The target is a zinc-binding dehydrogenase family protein from Forsythia ovata, and the sequence used may cover only one domain of it. The site addressed by the 94-residue minibinder combines helical surface, neighboring loops and a short stretch of strand.

Target sequence: MSVDRNILYLSSYSNKRNGLLEGGKFLQSEFSKSVTGICAYFGFYEVCNPKPGKRVYVSAASGAIGQLVGQFAKLMGCYVVGSAGSEEKVHLLKNKFGFDEAFNYKEEHDLAKALERYFPDGIDIYFENVGGKMLDAVLVNMRLRGRIAVCGMVSQYNLNQREGVKNLMCLIQKRIRMEGFVVYDYYDEYYSKFLQTLLTYVKEGKITYVRHCSRP

Starting binder: MRRRRRRLERFLDRLMEAMVHNDEDFVIESEFPDADDVLWTAMTVYQILALNNDDDDYDVYRDENSFLTIDFDNMRMHLLERDGRFVLTIEFRR

A model of the two together, with the target as the first chain:
Amino acid sequence: MSVDRNILYLSSYSNKRNGLLEGGKFLQSEFSKSVTGICAYFGFYEVCNPKPGKRVYVSAASGAIGQLVGQFAKLMGCYVVGSAGSEEKVHLLKNKFGFDEAFNYKEEHDLAKALERYFPDGIDIYFENVGGKMLDAVLVNMRLRGRIAVCGMVSQYNLNQREGVKNLMCLIQKRIRMEGFVVYDYYDEYYSKFLQTLLTYVKEGKITYVRHCSRP
Amino acid sequence: MRRRRRRLERFLDRLMEAMVHNDEDFVIESEFPDADDVLWTAMTVYQILALNNDDDDYDVYRDENSFLTIDFDNMRMHLLERDGRFVLTIEFRR
């Protein structure tokens, strides 16, 4: 029920010019959840091209996008590790969203070594929302022909100095595919792929969606 | 679809140029031929600029002059209908 409303808001808006917008904070939740749902679905299934058995890393995994990507990856039969910035969020990843492993990146002195520990055989798929040092650590841990879907780069938005990425030679050495995408790329596919598939998963109880609302 | 894509790309180029080259507040505005075009453009801007790792705290509402307003940090997006056209306005405050 709630996921149907949260994910279908965009569909209702697109089909009904007026009367689709109601009350501030509730509409905010529906709008952002439509964006995050589209990002998670198409970023994972279209950009990452997953297969059963792949090893998936999700940064910022407790957020609206990451929690969905993790569940999609588990439904695909992948091994999924996520990172977050607090112990409470790490707990959510493992106990609510079904991540196989999760860690608090703020307690890791060496992100590359942490990722090696969680991915001794390397990373097939990285869903990128952070950029910077995290992306550098992922690059050295990627498997041959791994894929990186770039959805956002939140850590770079407000930095006074923007950090470069130092390990781009890994793209050549490992033939990594790193691809950015925007929700507008999937305008034509929204109804035929995303909406139909997501509704089926929700109705079958395969996907749980948790609101991260910090307001009363 | 090619026209719709070109409009999106031109708008994003203007926005990125303004973000990179302006040290001051700015306003960017563009007109779109239909509601889908303006809505999907706004969602794309939100994805690029408004998504954050662990914080989804933002306001989406309607006021007397817009059918959708999104507040995020120091940015506000307005979607409105004017003279049969759909308008997206982005106000950015440093």
């Amino acid at each position: 029920m709630s996921v149907d409303r949260n994910i279908l808001y965009l569909s209702s808006y697109s089909n009904k010019r007026n009367g689709l917008l109601e009350g501030g904070k509730f509409l905010q939740s529906e709008f952002s959840k439509s964006v995050t749902g589209i990002c998670a679905y198409f970023g994972f299934y279209e950009v990452c091209n997953p297969k059963p058995g792949k090893r998936v890393y999700v940064s910022a995994a407790s957020g609206a996008i990451g929690q969905l990507v993790g569940q999609f990856a588990k439904l695909m039969g992948c091994y999924v590790v996520g990172s977050a910035g607090s112990e409470e969020k790490v707990h959510l990843l493992k106990n609510k969203f079904g991540f196989d492993e999760a860690f608090n990146y703020k307690e890791e002195h060496d992100l590359a070594k942490a990722l090696e520990r969680y991915f001794p055989d390397g990373i097939d798929i990285y869903f990128e929302n952070v950029g910077g040092k995290m992306l550098d650590a992922v690059l050295v841990n990627m498997r041959l022909r791994g894929r990186i879907a770039v959805c956002g780069m939140v850590s770079q938005y407000n930095l006074n100095q923007r950090e470069g990425v130092k390990n781009l030679m890994c793209l050549i050495q490992k033939r990594i595919r790193m691809e950015g995408f925007v929700v507008y790329d999937y305008y034509d596919e929204y109804y035929s792929k995303f909406l139909q598939t997501l509704l089926t998963y929700v109705k079958e109880g395969k996907i749980t969606y948790v609101r991260h609302c910090s307001r009363p | 679809m090619r026209r719709r894509r070109r409009r999106l790309e031109r708008f994003l180029d203007r926005l990125m140029e303004a973000m990179v080259h302006n040290d001051e507040d700015f306003v960017i505005e563009s007109e779109f031929p239909d509601a889908d075009d303006v809505l999907w453009t706004a969602m794309t801007v939100y994805q690029i600029l408004a998504l954050n790792n662990d914080d989804d705290d933002y306001d989406v509402y309607r006021d007397e002059n817009s059918f959708l307003t999104i507040d995020f940090d120091n940015m506000r997006m307005h979607l409105l209908e004017r003279d049969g056209r759909f308008v997206l306005t982005i106000e950015f405050r440093r």

In the starting complex, the binder's second helix lies along target F31, V35 and the segment from F181 to Y187, with the first helix, loops and strands around it. All structures and effects described here are computed, and none has been confirmed by experiment. Substitutions always refer to the binder.

Candidate 1 is L8->F, in the first helix, where the leucine rests against target Y184. The predicted verdict is an improved binder. The phenylalanine keeps the same partner, and its broad ring probably covers the tyrosine better than the branched leucine does. The substitution is carried forward.

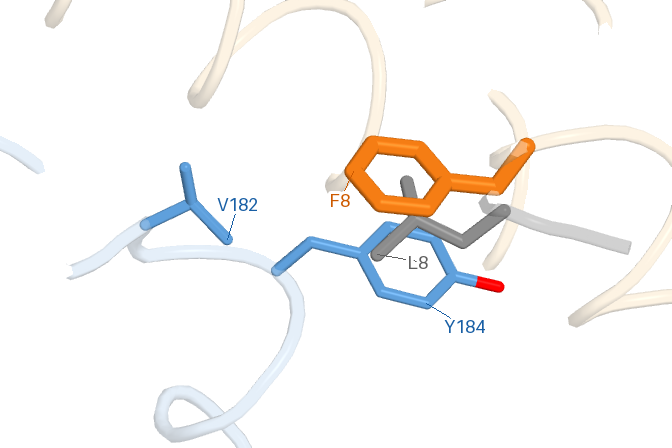
L8->F beside target V182 and Y184, with the old side chain gray, the new one orange and target residues blue, as in all the close-ups. The close-ups each come from a single predicted structure, whose polar contacts are dashed; the text goes by what most predictions agree on, which may be fewer bonds.

Candidate 2, L39->M, changes a second-helix leucine that contacts target F31. Set against the best design so far, it is predicted to bind equally well. The methionine reaches target L20 instead, and the backbone of binder V60 gains a hydrogen bond to target Q28. Trading one hydrophobic contact for another seems to bring no net benefit, and L39 stays.

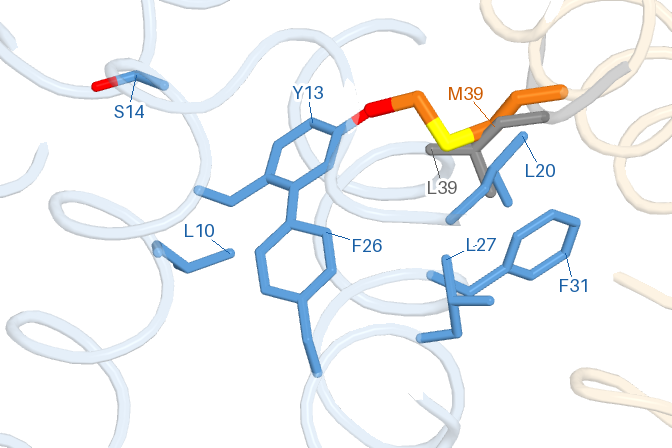
L39->M with nearby target residues, including L20, L27 and F31.

Candidate 3 is T41->S/L68->V/F86->K/F92->Y. Binder T41, in the second helix, grazes target Y184. On the strands, L68 lies against target F31, while F86 and F92 only brush target L20 and Y157, respectively. Swapped in together, the substitutions do not alter predicted binding. S41 remains marginal, V68 and K86 have no lasting partner, and Y92 hydrogen-bonds to target N158 and the backbone of Y157. Gains and losses may cancel, or each may be small. None is kept.

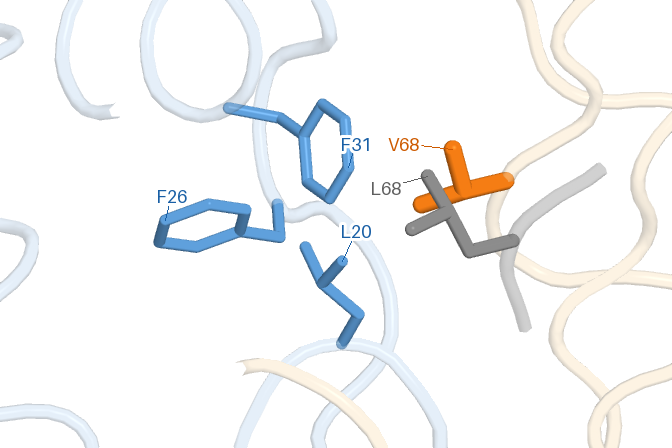
L68->V, from candidate 3, with target L20, F26 and F31.

Candidate 4, R4->F, replaces a first-helix arginine that has a backbone-mediated hydrogen bond with target Y184. The modelled result is an equivalent binder. The phenylalanine only skims Y184, while binder L39 picks up target L20. The lost bond appears to matter little, and R4 is retained.

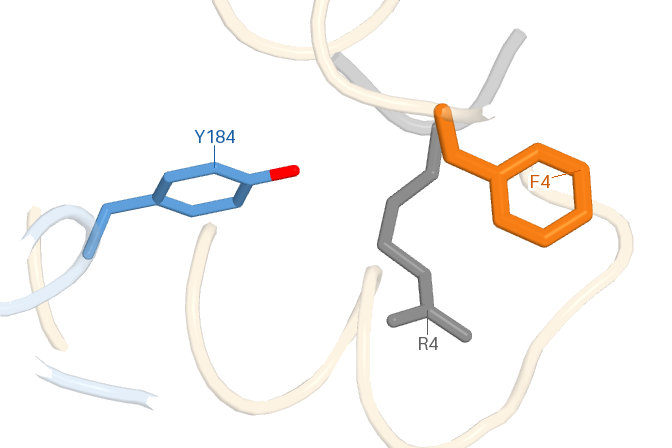
R4->F next to target Y184.

Candidate 5 is L68->F, at the strand position that meets target F31. Compared with the best design so far, its predicted affinity is about the same. The ring touches both target L27 and F31, and binder M43 gains target I38, but binder L51 and N52 lose target V35 and N129, respectively. Added contact on one side may be offset on the other, and the substitution is set aside.

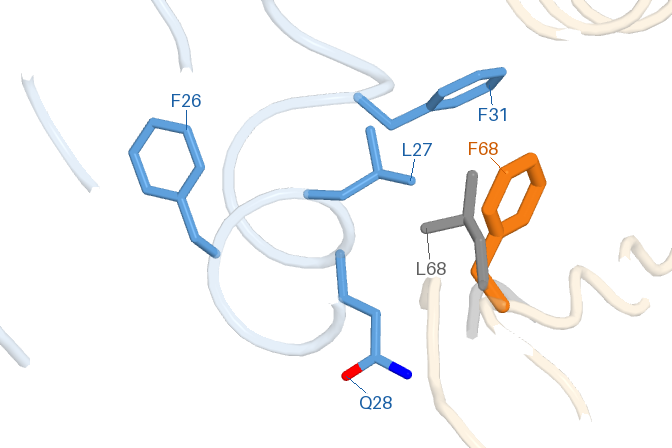
L68->F with target F26, L27, Q28 and F31.

Candidate 6, L39->K, puts a charge in place of the helical leucine on target F31. The change leaves expected binding essentially unaltered. The binder shifts, the lysine makes only glancing contact with target Y13, and binder L51 loses target T36. With methionine also tolerated, position 39 plausibly lies near enough to the rim for a flexible side chain to find room. The leucine stays.

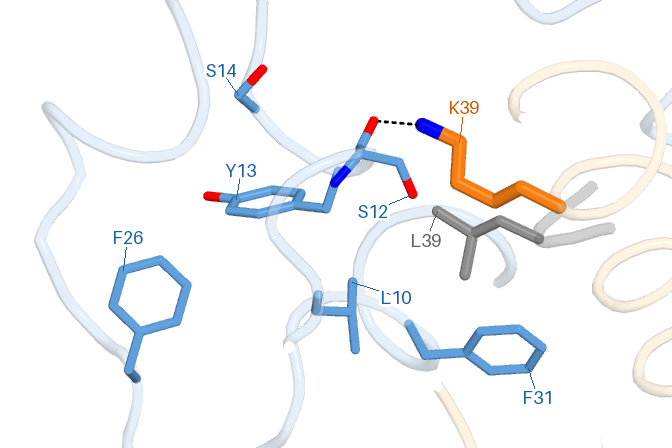
L39->K among target residues including Y13, S14 and F31.

Candidate 7 is T44->E. This second-helix threonine sits against target V182 and hydrogen-bonds to the backbone of target Y184. The prediction is a severely impaired binder. No reliable placement emerges, so the glutamate's contacts are unknown. It is probably too long for a spot so close to the target's main chain, where its charge would be costly to bury and it cannot donate a hydrogen bond as a hydroxyl can. T44 is retained.

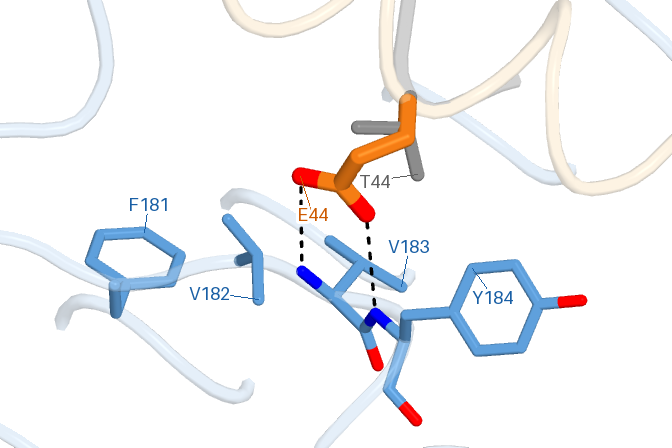
T44->E beside target F181, V182, V183 and Y184.

Candidate 8, L49->F, enlarges a second-helix residue that leans on target Y157. Relative to the best design so far, it is modelled as an equally strong binder. The phenylalanine meets the same tyrosine and finds no further partner, so an aromatic ring alone seems to add little here. It is not adopted.

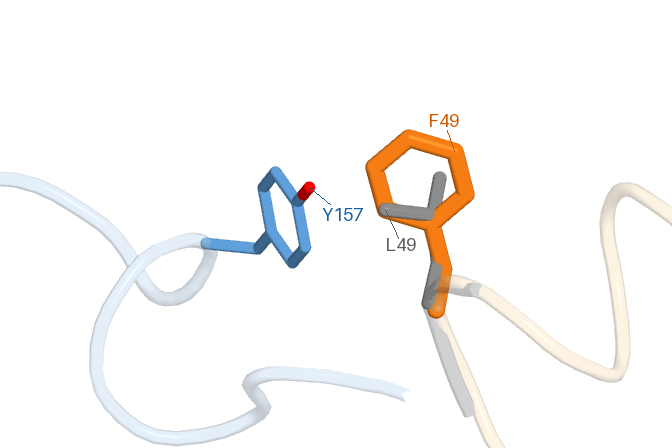
L49->F against target Y157.

Candidate 9 is F8->M/A42->G/M43->Y/V60->A. Binder F8 contacts target Y184, the helical A42 and M43 both contact target F31, with M43 also reaching V35, and V60 on the second strand touches target Q28. Introduced together, these substitutions sharply impair predicted binding. The complex has no dependable arrangement. Glycine may loosen the helix, tyrosine may crowd the target surface, and methionine and alanine may give up useful packing, but the blame cannot be assigned to any one of them. All are discarded.

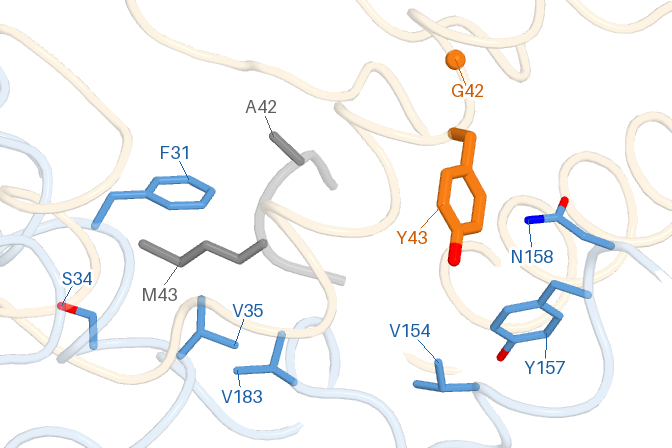
M43->Y and A42->G, with the variant overlaid on the earlier design's pose, near target residues including F31, S34 and V35.

Candidate 10, A42->S, alters only the alanine facing target F31. The computed verdict is a much poorer binder. The variant has no trustworthy docked position, so any explanation is an inference. A hydroxyl may be unwelcome against the phenyl ring, and serine favors a helix less than alanine does. The glycine in candidate 9 likewise removes a helix-favoring, nonpolar side chain. A42 stays.

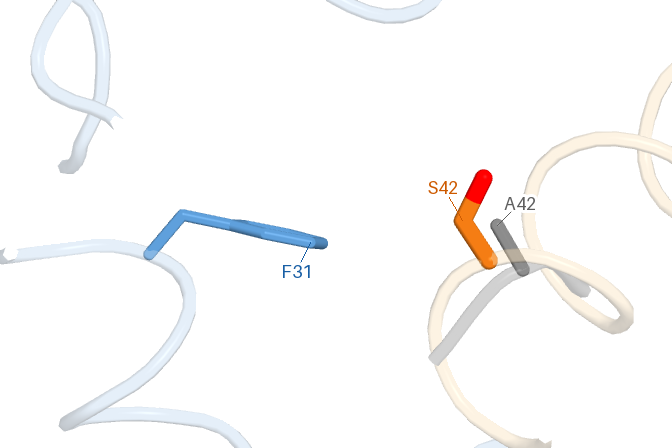
A42->S facing target F31.

Candidate 11 is Q47->G. The glutamine extends from the second helix to target C39 and hydrogen-bonds to the backbones of target C151, F181 and V183. Set against the best design so far, the variant is predicted to be a far weaker binder. Glycine is left with faint contacts to target V35, C151 and G152, and binder Y46 and N52 lose target S32 and N129, respectively. The glutamine amide, both a donor and an acceptor, probably anchors the helix to the target's main chain. It is retained.

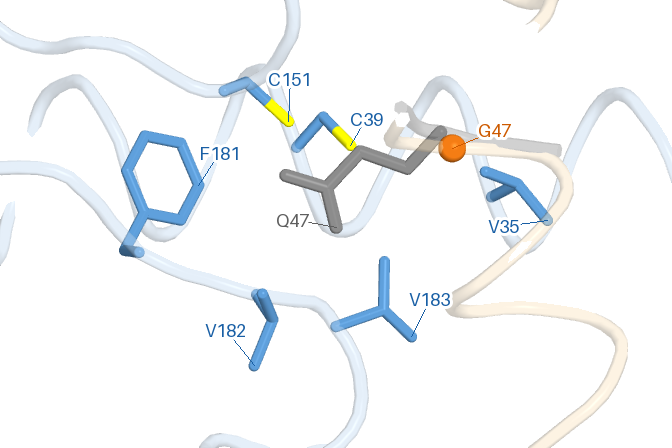
Q47->G with target residues including C39, C151, F181 and V183.

Candidate 12 is W40->L/L49->Y/A50->G/N53->L. In the second helix, W40 lies against target Y184 and Y187, and L49 against target Y157. In the following loop, A50 has no persistent partner and N53 just reaches target V154. Swapped in as a set, the substitutions boost predicted binding. L40 keeps both tyrosines, Y49 adds a backbone-mediated hydrogen bond to its contact with Y157, G50 stays clear of the target, and L53 settles among target A60, V130 and V154. Binder L51 exchanges target V35 and T36 for C151, L68 gains target L27, and N52 loses target N129. Leucine plausibly suits the nonpolar patch at position 53 better than asparagine, but no substitution is tested alone, and all are carried forward together.

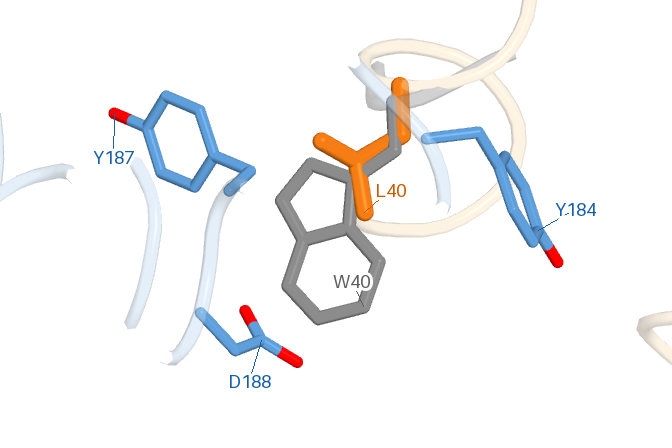
W40->L, from candidate 12, with target Y184, Y187 and D188.

Candidate 13, Y58->L, replaces a loop tyrosine that touches and hydrogen-bonds to target S32. The modelled outcome is an improved binder. The pose moves, and the leucine nestles against target Q28, F31 and S32, with a backbone-mediated hydrogen bond to Q28. Binder D37, Q47 and V60 gain packing against target Y184, V35 and L27, respectively. Binder A42 leaves target F31, L51 leaves target C151, and Y49 loses its hydrogen bond. The smaller side chain may let the loop sit closer to the target helix, though the gain could be spread across the rearranged interface. The substitution is carried forward.

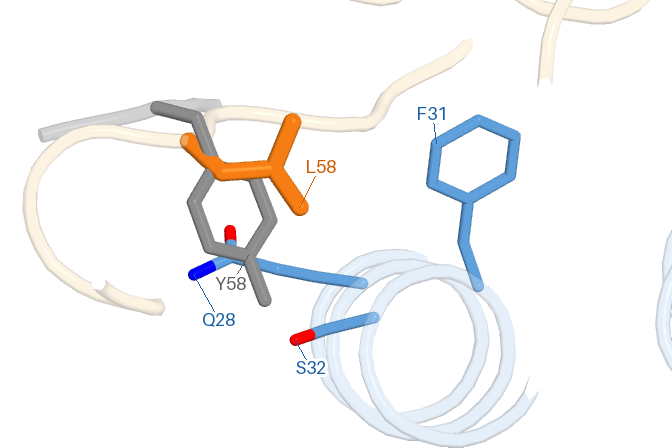
Y58->L with target Q28, F31 and S32, the old binder overlaid on the new pose.

Candidate 14 is L68->M, at a strand leucine that now only grazes target I7 and L27. Compared with the best design so far, it is expected to bind about as well. The methionine contacts target L27 and F31, but binder L58 loses F31, so the contact may simply change hands. As with valine and phenylalanine here, no advantage appears, and L68 stays.

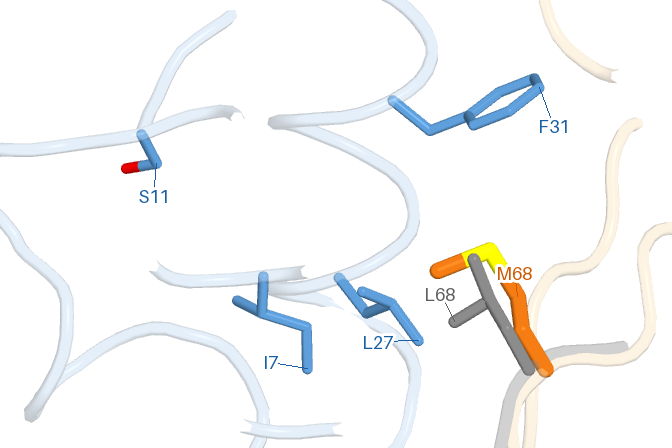
L68->M with target I7, S11, L27 and F31.

Candidate 15, L51->M, changes a loop leucine in light contact with target M153, V154 and Y157. The substitution makes no clear difference to predicted binding. The methionine rests on V154, the binder shifts, and binder L58 loses target F31. A local gain is perhaps balanced by that loss, and L51 is retained.

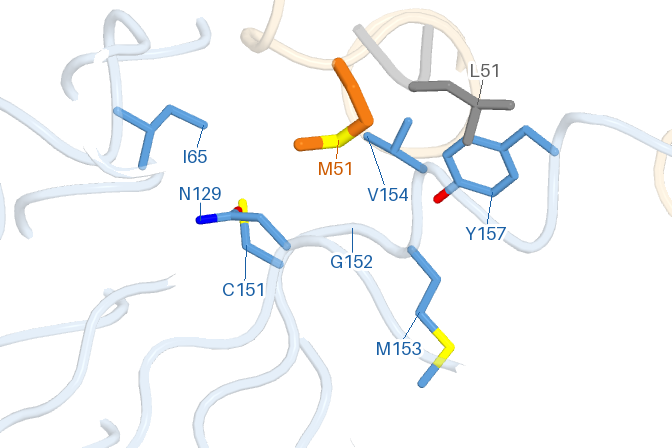
L51->M among target residues including M153, V154 and Y157.

The best design overall is candidate 13, which carries L8->F/W40->L/L49->Y/A50->G/N53->L/Y58->L. It is predicted to bind far better than the starting binder, and its interface is modelled with confidence.

Final binder: MRRRRRRFERFLDRLMEAMVHNDEDFVIESEFPDADDVLLTAMTVYQIYGLNLDDDDLDVYRDENSFLTIDFDNMRMHLLERDGRFVLTIEFRR

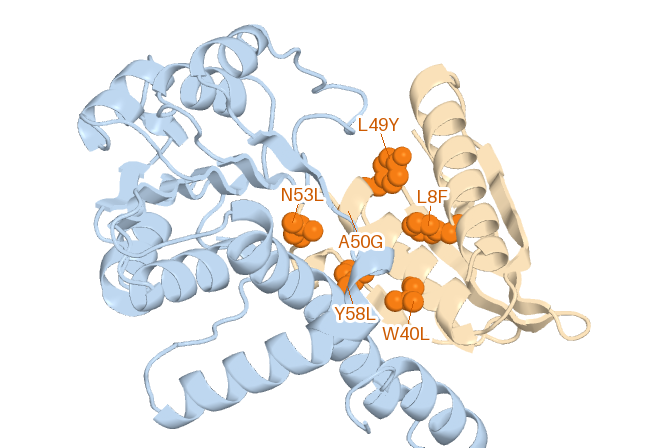
The whole final complex, with the target pale blue, the binder pale orange and side chains that differ from the start shown as orange spheres.

The predictions favor a binder whose second helix is fastened to the target's main chain, with a glutamine at position 47 bonding to target C151, F181 and V183, and a small hydroxyl-bearing residue at 44 bonding to target Y184. Around these anchors they favor nonpolar cover. Binder F8 and L40 meet target Y184, while M43, Y46, L58, V60 and I70 gather around target F31. An aromatic ring at 8 and a leucine at 58 each help on their own. The leucine at 53, which ends up against target I65, is supported only as part of a group. Polar contacts complete the modelled interface, from binder R5 to target D185, D37 to target Y184, and R62 to target S11 and N15, although their contributions are untested.

Binder positions 4, 39, 49, 51 and 68 tolerate the single substitutions tried, with no predicted gain. The predictions argue against a long, charged side chain at 44, loss of the glutamine at 47, and even the small polar step from alanine to serine at 42.